The target is an HTH lysR-type domain-containing protein from Alphaproteobacteria.

Target sequence: MARENVNDLLAFLAVARERSFTRAAAKVGVSQSALSHTIRQLEAKLGIRLLTRTTRAVSPTEAGQRLLDSIGPHFDEIETLSWPPRAGRRNSVRWL

Starting nanobody, numbered sequentially along the chain: EVQLVESGGGLVQAGGSLRLSCVASGIGGLSNVLAWYRQPPGNERDWVATIILDLGFYADSVKGRFTVSRDNAKNTLYLQMNSLEPEDTATYYCWDYILDIWGQGTLVTVSS

The predicted pose of the binder on its target:
Amino acid sequence: MARENVNDLLAFLAVARERSFTRAAAKVGVSQSALSHTIRQLEAKLGIRLLTRTTRAVSPTEAGQRLLDSIGPHFDEIETLSWPPRAGRRNSVRWL
Amino acid sequence: EVQLVESGGGLVQAGGSLRLSCVASGIGGLSNVLAWYRQPPGNERDWVATIILDLGFYADSVKGRFTVSRDNAKNTLYLQMNSLEPEDTATYYCWDYILDIWGQGTLVTVSS
């Protein structure tokens, strides 16, 4: 289902933007292990590595940077466009 | 709704070439994250290549022989397959990752 793949991309975007699993997990509201698992599954599905990890740093690979650049602005725009005309609600999408 | 249709498969001798096409029809066309998979007879689907915008990434078994590309004006994803080996025999599928849709596949048979 397309929603699951979009959620996997949002997890990747959070880590790529924060350069930190700890900060990204906090913003998304999930454990670091759940976030890491989601990203490993995304990488397996696409057959590519999207992040590199050194002993102290997380950063996008070339593929990861391309994905970040190509979809990041669109997800920000989608978040805005999907923002409701829902009756009476504040913006319920906090991180995403 | 978007549908994907692969074509270009067939029988080819080892060392030969084929170009597969995956045409998207419907509103929206192809997304920016697309992949080719293949399923050898009696086996699981294996990843072949991924394209993000115009940048391609390849499985080790096909690097240097296969090239993935796209033509946005035609809503078409391509897989150029050169120096084909019998081990490349499979049904080839295109996948639009963002839309999470698959084509029906096109059969490639490589004879020795």

All structures and binding effects described here are model predictions, not experimental measurements.

Design 1 changed the nanobody's Val33 to Tyr in CDR1 and Tyr97 to Glu in CDR3. Val33 had rested on the target's Leu46, while Tyr97 had hydrogen bonded to target Asn5 and packed against Asn5, Leu9, Leu42 and Leu46. Computed binding went down sharply, and no reliable pose emerged. A charge among those leucines was probably costly, though the bulkier residue 33 may also have interfered.

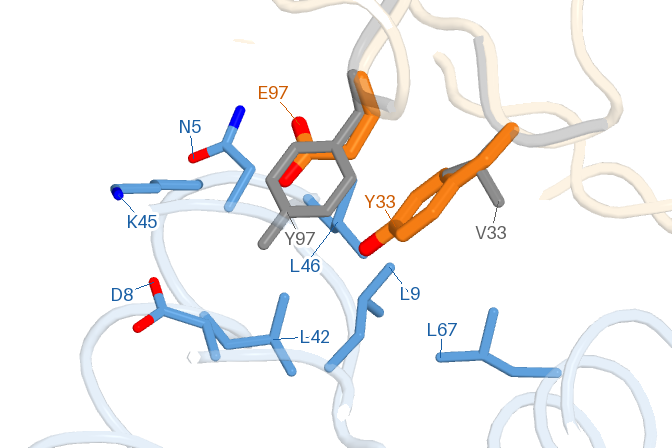
Tyr97 to Glu and Val33 to Tyr, overlaid on the earlier pose near target Asn5, Leu9 and Leu46, with old side chains gray, new ones orange and target residues blue. Each close-up shows one of several predicted models, with close polar atoms joined by dashes; the description keeps to bonds found in a majority of the models.

Design 2 changed Leu53 to Phe and Leu55 to Ile in CDR2, plus Leu99 to Gly in CDR3. Leu53 had contacted the target's Arg66 and Ser70, Leu55 its Glu62 and Arg66, and Leu99 had only grazed its Ala2. This scored far below the start and could not be placed confidently. Altered CDR2 shape or a floppier CDR3 could have been responsible.

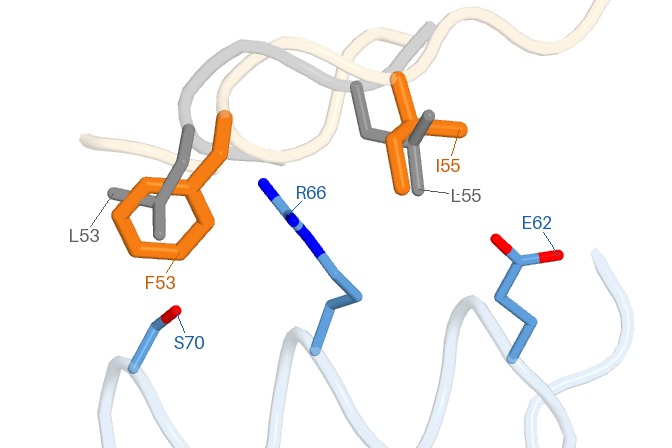
Leu53 to Phe and Leu55 to Ile beside target Glu62, Arg66 and Ser70.

Design 3 paired Val33 to Ile with Tyr97 to Phe, at the two positions flanking target Leu46. Computed binding fell steeply. Ile33 touched the target's Leu9 and Leu67 instead of Leu46. Phe97 kept the leucine contacts and added target Lys45, but lost one hydrogen bond to Asn5, which the nanobody's Asp100 also stopped packing against. These modest shifts did not readily explain so large a drop.

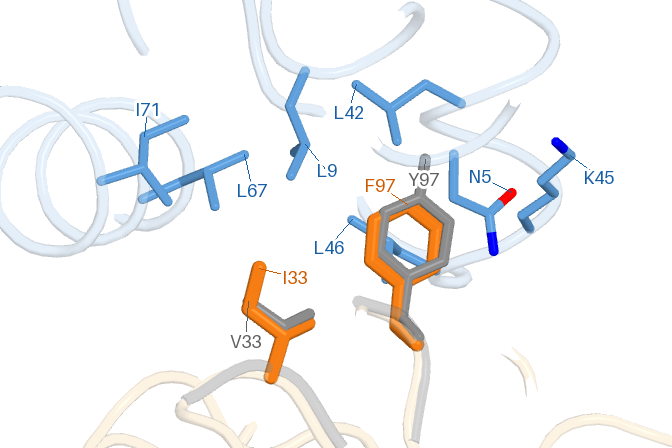
Tyr97 to Phe and Val33 to Ile among target Asn5, Leu9, Leu46 and Leu67.

Design 4 made one CDR2 substitution, Phe57 to Tyr, where the ring had lain against target Ile48 and Ala63. Computed binding went up, making this the current lead. Tyr57 kept both contacts, while the nanobody's Leu55 lost touch with target Glu62. No new bond accounted for the gain, but a hydroxyl may have suited the polar edge near Glu62.

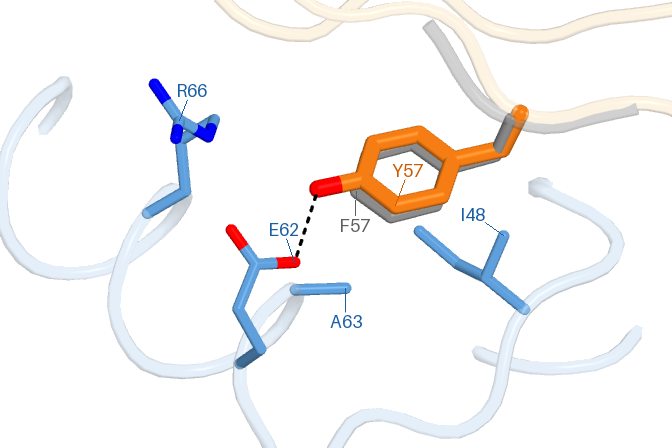
Phe57 to Tyr beside target Ile48, Glu62 and Ala63.

Design 5 changed Ile52 to Thr and Tyr57 to Leu in CDR2. Ile52 had packed on the target's Arg66 and Leu67, and Tyr57 on its Ile48 and Ala63. The pair scored well below the current lead. Leu57 kept those partners, but Thr52 only skimmed the helix, and framework Trp47 lost target Ile48. Despite new contacts from the nanobody's Leu55 and Ile98, the smaller side chains probably left this patch underfilled.

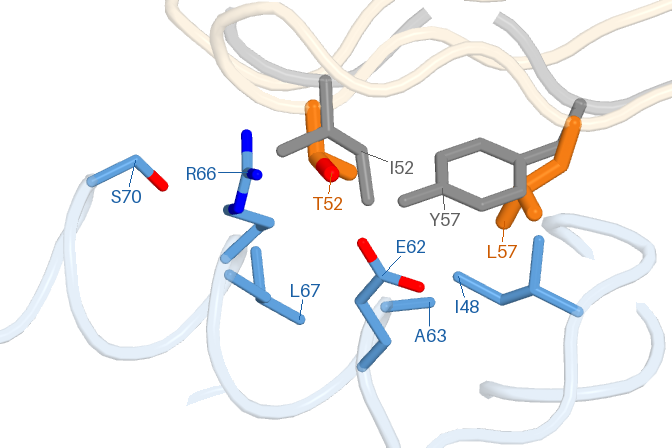
Ile52 to Thr and Tyr57 to Leu near target Ile48, Ala63, Arg66 and Leu67.

Design 6 changed Leu99 to Arg, at the CDR3 position that brushed target Ala2. Computed binding was essentially unchanged, and the substitution was not kept. Arg99 made the same glancing contact, although the nanobody's Trp47 slipped off target Ile48. Position 99 was probably exposed enough to accommodate a charge.

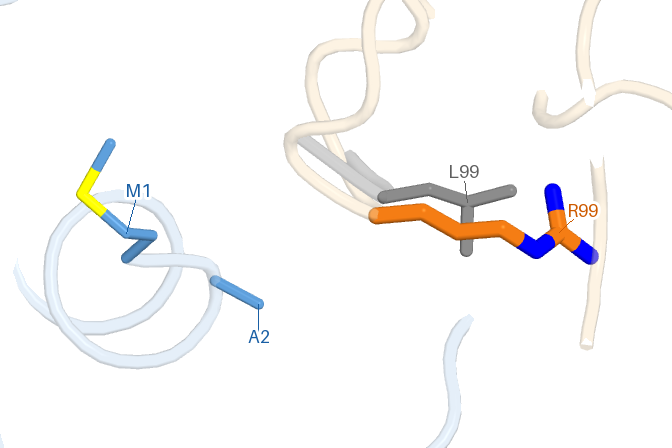
Leu99 to Arg near target Met1 and Ala2.

Design 7 changed Tyr97 to Gly, removing the ring that lay against the target's Asn5, Leu9, Leu42 and Leu46. It scored far below the current lead, with no dependable pose. As a lone substitution, it showed how much the prediction relied on this residue. Glycine presumably emptied the hydrophobic site and loosened CDR3.

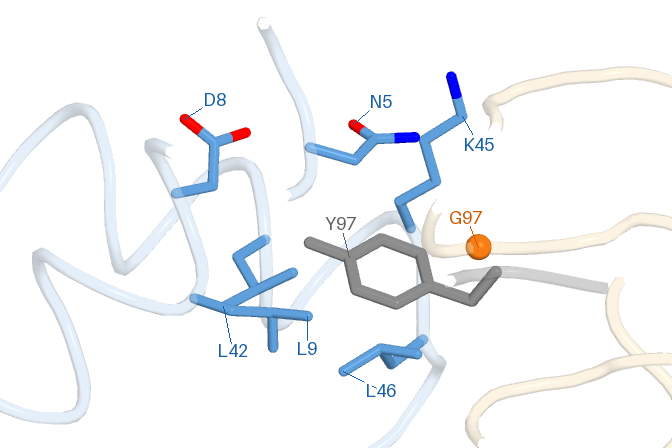
Tyr97 to Gly with target Asn5, Leu9, Leu42 and Leu46.

Design 8 combined Val33 to Leu, over target Leu46, with Asp100 to Glu, where the CDR3 aspartate had touched target Ala2 and Asn5. Computed binding dropped heavily and the placement became uncertain. Both substitutions preserved chemical class, so branching or reach may have mattered, but their effects could not be separated.

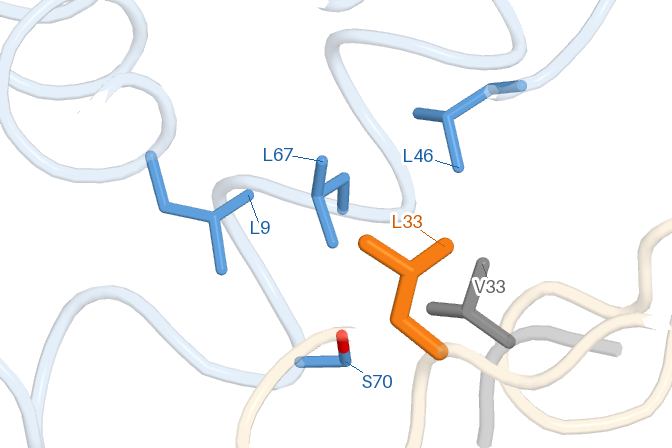
Val33 to Leu near target Leu9, Leu46 and Leu67.

Design 9 changed Thr50 to Met, Leu55 to Trp and Tyr97 to Arg. Thr50, in CDR2, had hydrogen bonded to the backbone of target Leu46, Leu55 had leaned on target Arg66, and Tyr97 had filled the leucine patch. The score was much lower, and no convincing complex formed. Methionine lacked threonine's hydroxyl, tryptophan added bulk and arginine brought charge to a greasy site, any of which could have hurt.

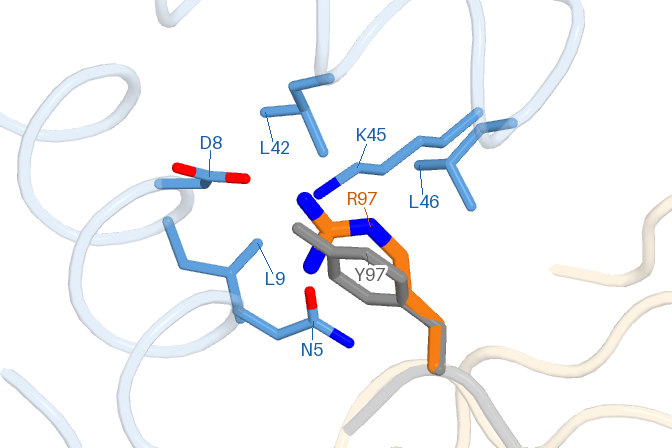
Tyr97 to Arg, overlaid on the earlier pose near target Leu9, Leu42 and Leu46.

Design 10 changed Asn32 to Glu in CDR1, Leu53 to Ile and Tyr97 to Phe. Asn32 had just reached target Ser70, Leu53 had packed on it, and Tyr97 had its Asn5 bonds and leucine contacts. This scored level with the current lead and was set aside. Glu32 hydrogen bonded to Ser70, Ile53 added target Arg66, and Phe97 again traded an Asn5 bond for contact with target Lys45. Phenylalanine was thus tolerable here, though gains elsewhere may have masked a cost.

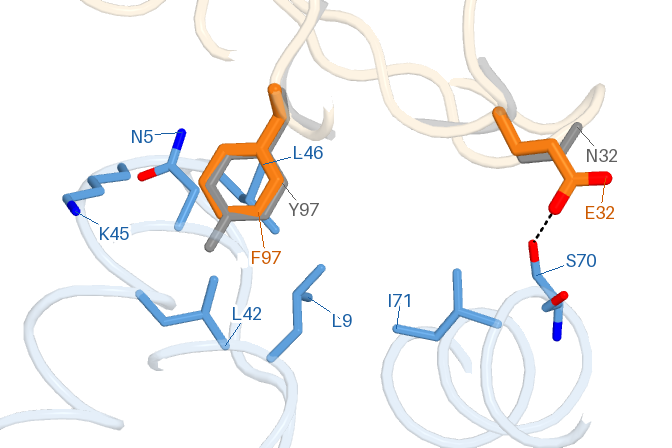
Tyr97 to Phe and Asn32 to Glu with target Asn5, Leu46 and Ser70.

Design 11 changed Leu53 to Ile and Leu55 to Gln, which had contacted target Ser70 and Arg66, respectively. It scored above the current lead and replaced it. Ile53 spanned both target residues, and Gln55 stayed on Arg66. Isoleucine's branching may have fitted the helix better, and glutamine may have suited the charged surroundings, but neither was tested alone.

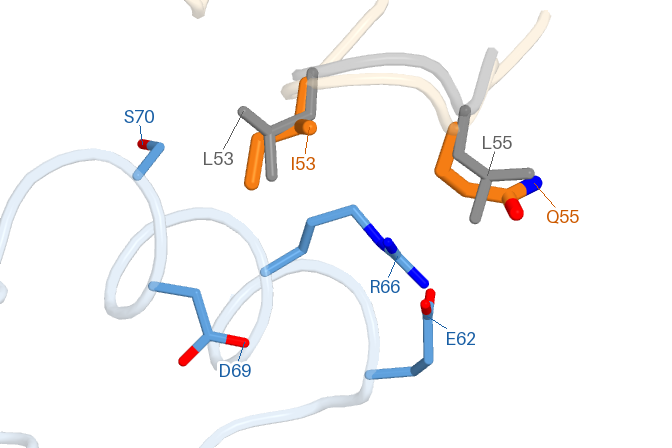
Leu53 to Ile and Leu55 to Gln along target Glu62, Arg66, Asp69 and Ser70.

Design 12 changed Asn32 to Glu, Val33 to Ile and, in CDR3, Ile98 to Pro. Asn32 had touched the target's Ser70, Val33 its Leu46, and Ile98 had grazed its Ala2 and Leu9. Computed binding went up, and all three substitutions entered the current lead. Glu32 hydrogen bonded to Ser70, Ile33 bridged target Leu9, Leu46 and Leu67, and Pro98 settled on Leu9. The nanobody's Tyr97 exchanged one Asn5 bond for a bond to target Asp8 and reached Lys45, while its Asp100 bonded to the backbone of target Met1. Fuller packing and a stiffer CDR3 were plausible reasons. Given design 3, the value of Ile33 apparently depended on its neighbors.

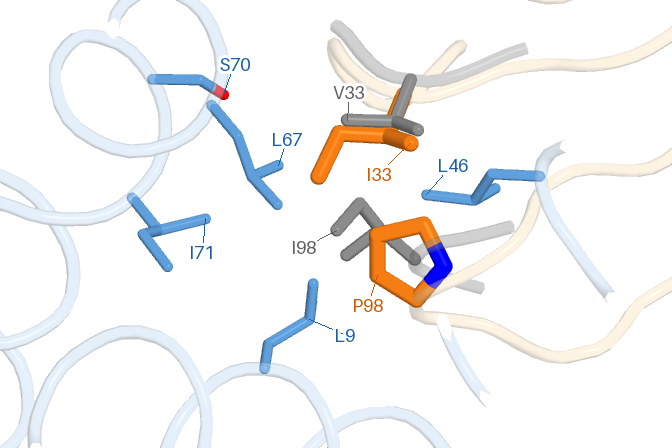
Val33 to Ile and Ile98 to Pro among target Leu9, Leu46 and Leu67.

Design 13 repeated Leu99 to Arg on this background, where the leucine still made only faint contact with target Ala2. Computed binding held steady, so Leu99 stayed. Arginine gained no partners, again suggesting a peripheral position.

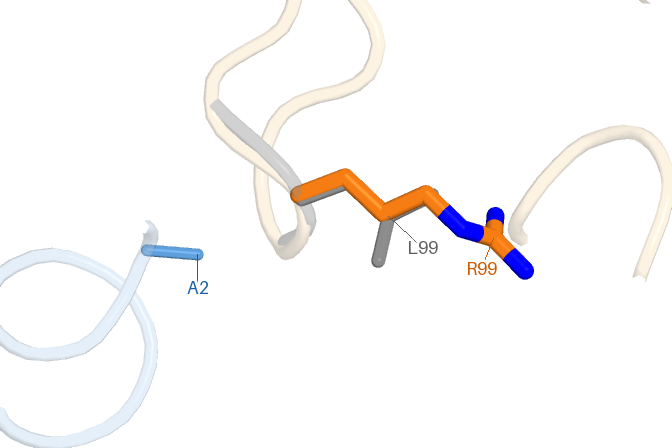
Leu99 to Arg beside target Ala2.

Design 14 changed Thr50 to Ser, Asp54 to Glu and Tyr97 to Arg. Thr50 had bonded to and packed on target Leu46, Asp54 in CDR2 had formed a salt bridge with target Arg66, and Tyr97 had covered the leucines while bonding to Asn5 and Asp8. Computed binding went far down, leaving no trustworthy pose. Losing the ring was a likely cause, although threonine's methyl and aspartate's shorter reach may also have mattered.

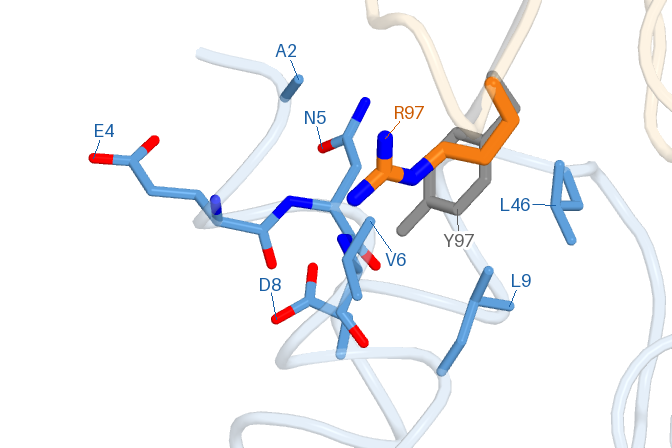
Tyr97 to Arg, overlaid on the earlier pose near target Asn5, Asp8, Leu9 and Leu46.

Design 15 changed Ile33 to Ser, Ile53 to Lys and Tyr57 to Asp. Ile33 had touched the target's Leu9, Leu46 and Leu67, and Ile53 its Arg66, Asp69 and Ser70. Tyr57 had covered target Ile48 and Ala63 and by now also hydrogen bonded to Glu62. The design scored far below the current lead and had no settled pose. It probably gave up too much hydrophobic surface, and Asp57 may have been repelled by Glu62.

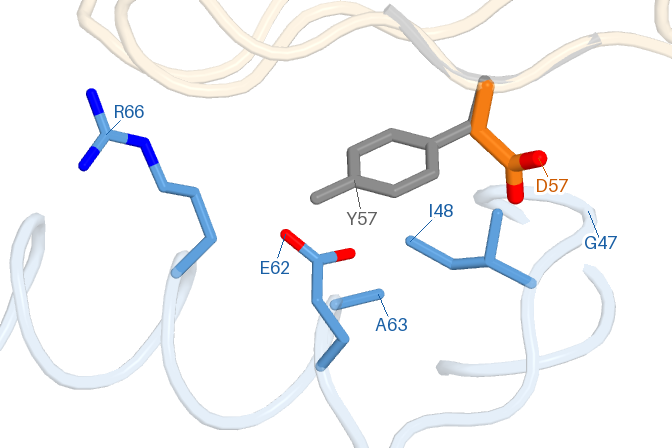
Tyr57 to Asp, overlaid on the earlier pose near target Ile48, Glu62 and Ala63.

Design 16 changed Ile53 to Leu, on the target's Arg66 helix, along with Tyr57 to Val and Tyr97 to Leu, whose rings had covered target Ile48 and the leucine patch. Computed binding fell a long way, and the model found no firm placement. Hydrophobicity alone seemed insufficient, since aliphatic side chains offered neither the broad rings nor their hydroxyls.

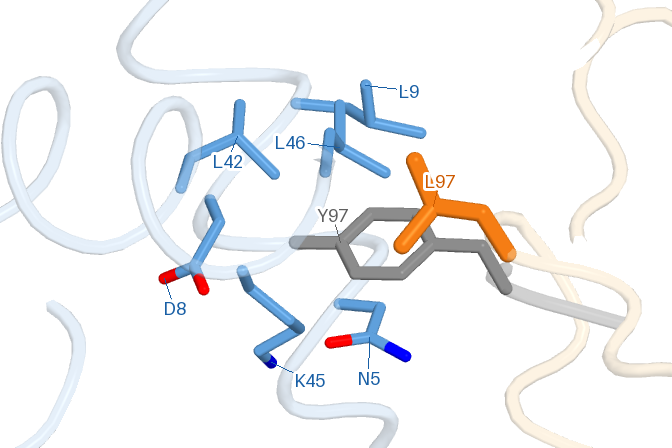
Tyr97 to Leu with target Asp8, Leu9, Leu42 and Leu46.

Design 17 changed Gln55 to Asn, Tyr97 to Lys and Pro98 to Val. Gln55 had rested on target Arg66, while Tyr97 and Pro98 had shared target Leu9. It scored much lower than the current lead, without a credible pose. Lysine was probably a poor match for the leucines, and losing proline may have relaxed the loop.

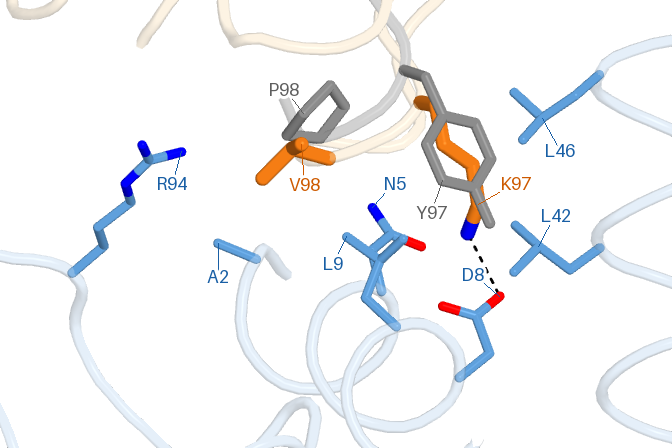
Tyr97 to Lys and Pro98 to Val near target Asn5, Leu9 and Leu46.

Design 18 changed Gln55 to Asn, Tyr57 to Phe and Tyr97 to Pro. The old residues had, respectively, packed on target Arg66, bonded to target Glu62, and covered the leucines while bonding to target Asn5 and Asp8. Computed binding went down steeply, and the pose was unresolved. Phe57 reversed an earlier gain, while proline lacked both an aromatic ring and a backbone NH, probably a serious loss at position 97.

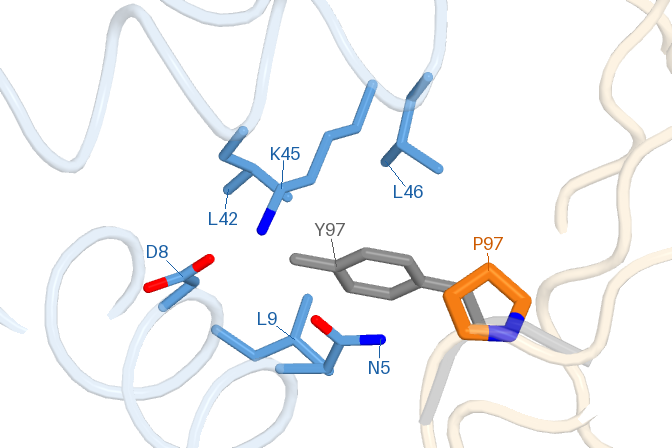
Tyr97 to Pro, overlaid on the earlier pose near target Asn5, Asp8 and Leu9.

Design 19 changed Glu32 to Tyr and Leu99 to Phe. Glu32 had hydrogen bonded to target Ser70, and Leu99 had skimmed target Ala2. The result scored far below the current lead. Tyr32 bonded to and packed on target His74, Phe99 reached target Met1, and the nanobody's Tyr97 regained an Asn5 bond. However, its Ile53 lost target Arg66 and Asp69, and its Asp54 salt bridge disappeared. The new contacts seemed to come at the expense of CDR2's grip.

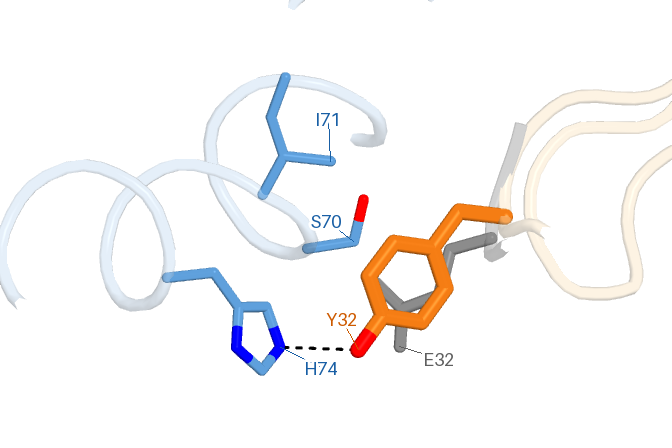
Glu32 to Tyr near target Ser70, Ile71 and His74.

Design 12 was the best overall, with a confidently modelled interface and computed binding far above the start. It carried Asn32 to Glu, Val33 to Ile, Leu53 to Ile, Leu55 to Gln, Phe57 to Tyr and Ile98 to Pro.

Final sequence: EVQLVESGGGLVQAGGSLRLSCVASGIGGLSEILAWYRQPPGNERDWVATIIIDQGYYADSVKGRFTVSRDNAKNTLYLQMNSLEPEDTATYYCWDYPLDIWGQGTLVTVSS

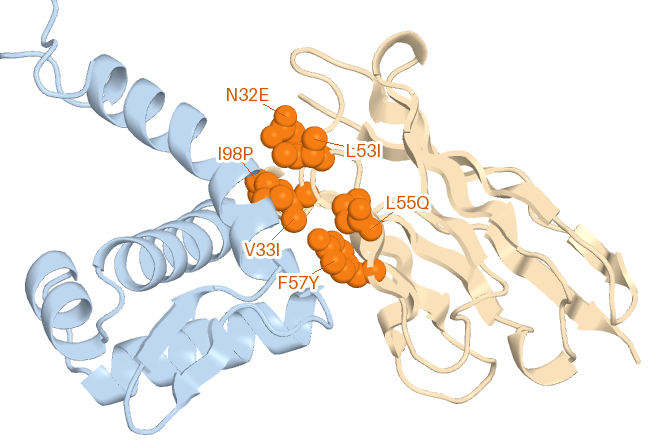
The whole final complex, with the target pale blue, the nanobody pale orange and side chains that differ from the start as orange spheres.

The predictions favored an aromatic residue at nanobody position 97, preferably tyrosine, covering target Leu9, Leu42 and Leu46 while bonding to Asn5 and Asp8. Ile33 and Pro98 extended that packing as part of a combined change. Around target Lys45 to Ile48, the nanobody's Tyr37, Trp47 and Thr50 supplied hydrogen bonds to the backbone and Trp95 packed on Lys45, though only Thr50 was ever varied.

Along the target helix from Glu62 to Ser70, the favored binder had isoleucines at 52 and 53, Asp54 paired with Arg66, Gln55 beside it, Glu32 bonded to Ser70, and Tyr57 over Ile48 and Ala63. Asp100 held the target's N terminus, while position 99 accepted leucine or arginine.

The predictions argued against nonaromatic residues at 97, smaller side chains at 52 and 57, and bulky edge substitutions that pulled CDR2 off Arg66. Most of these preferences came from combined substitutions, with Tyr57 and Tyr97 the best supported individually.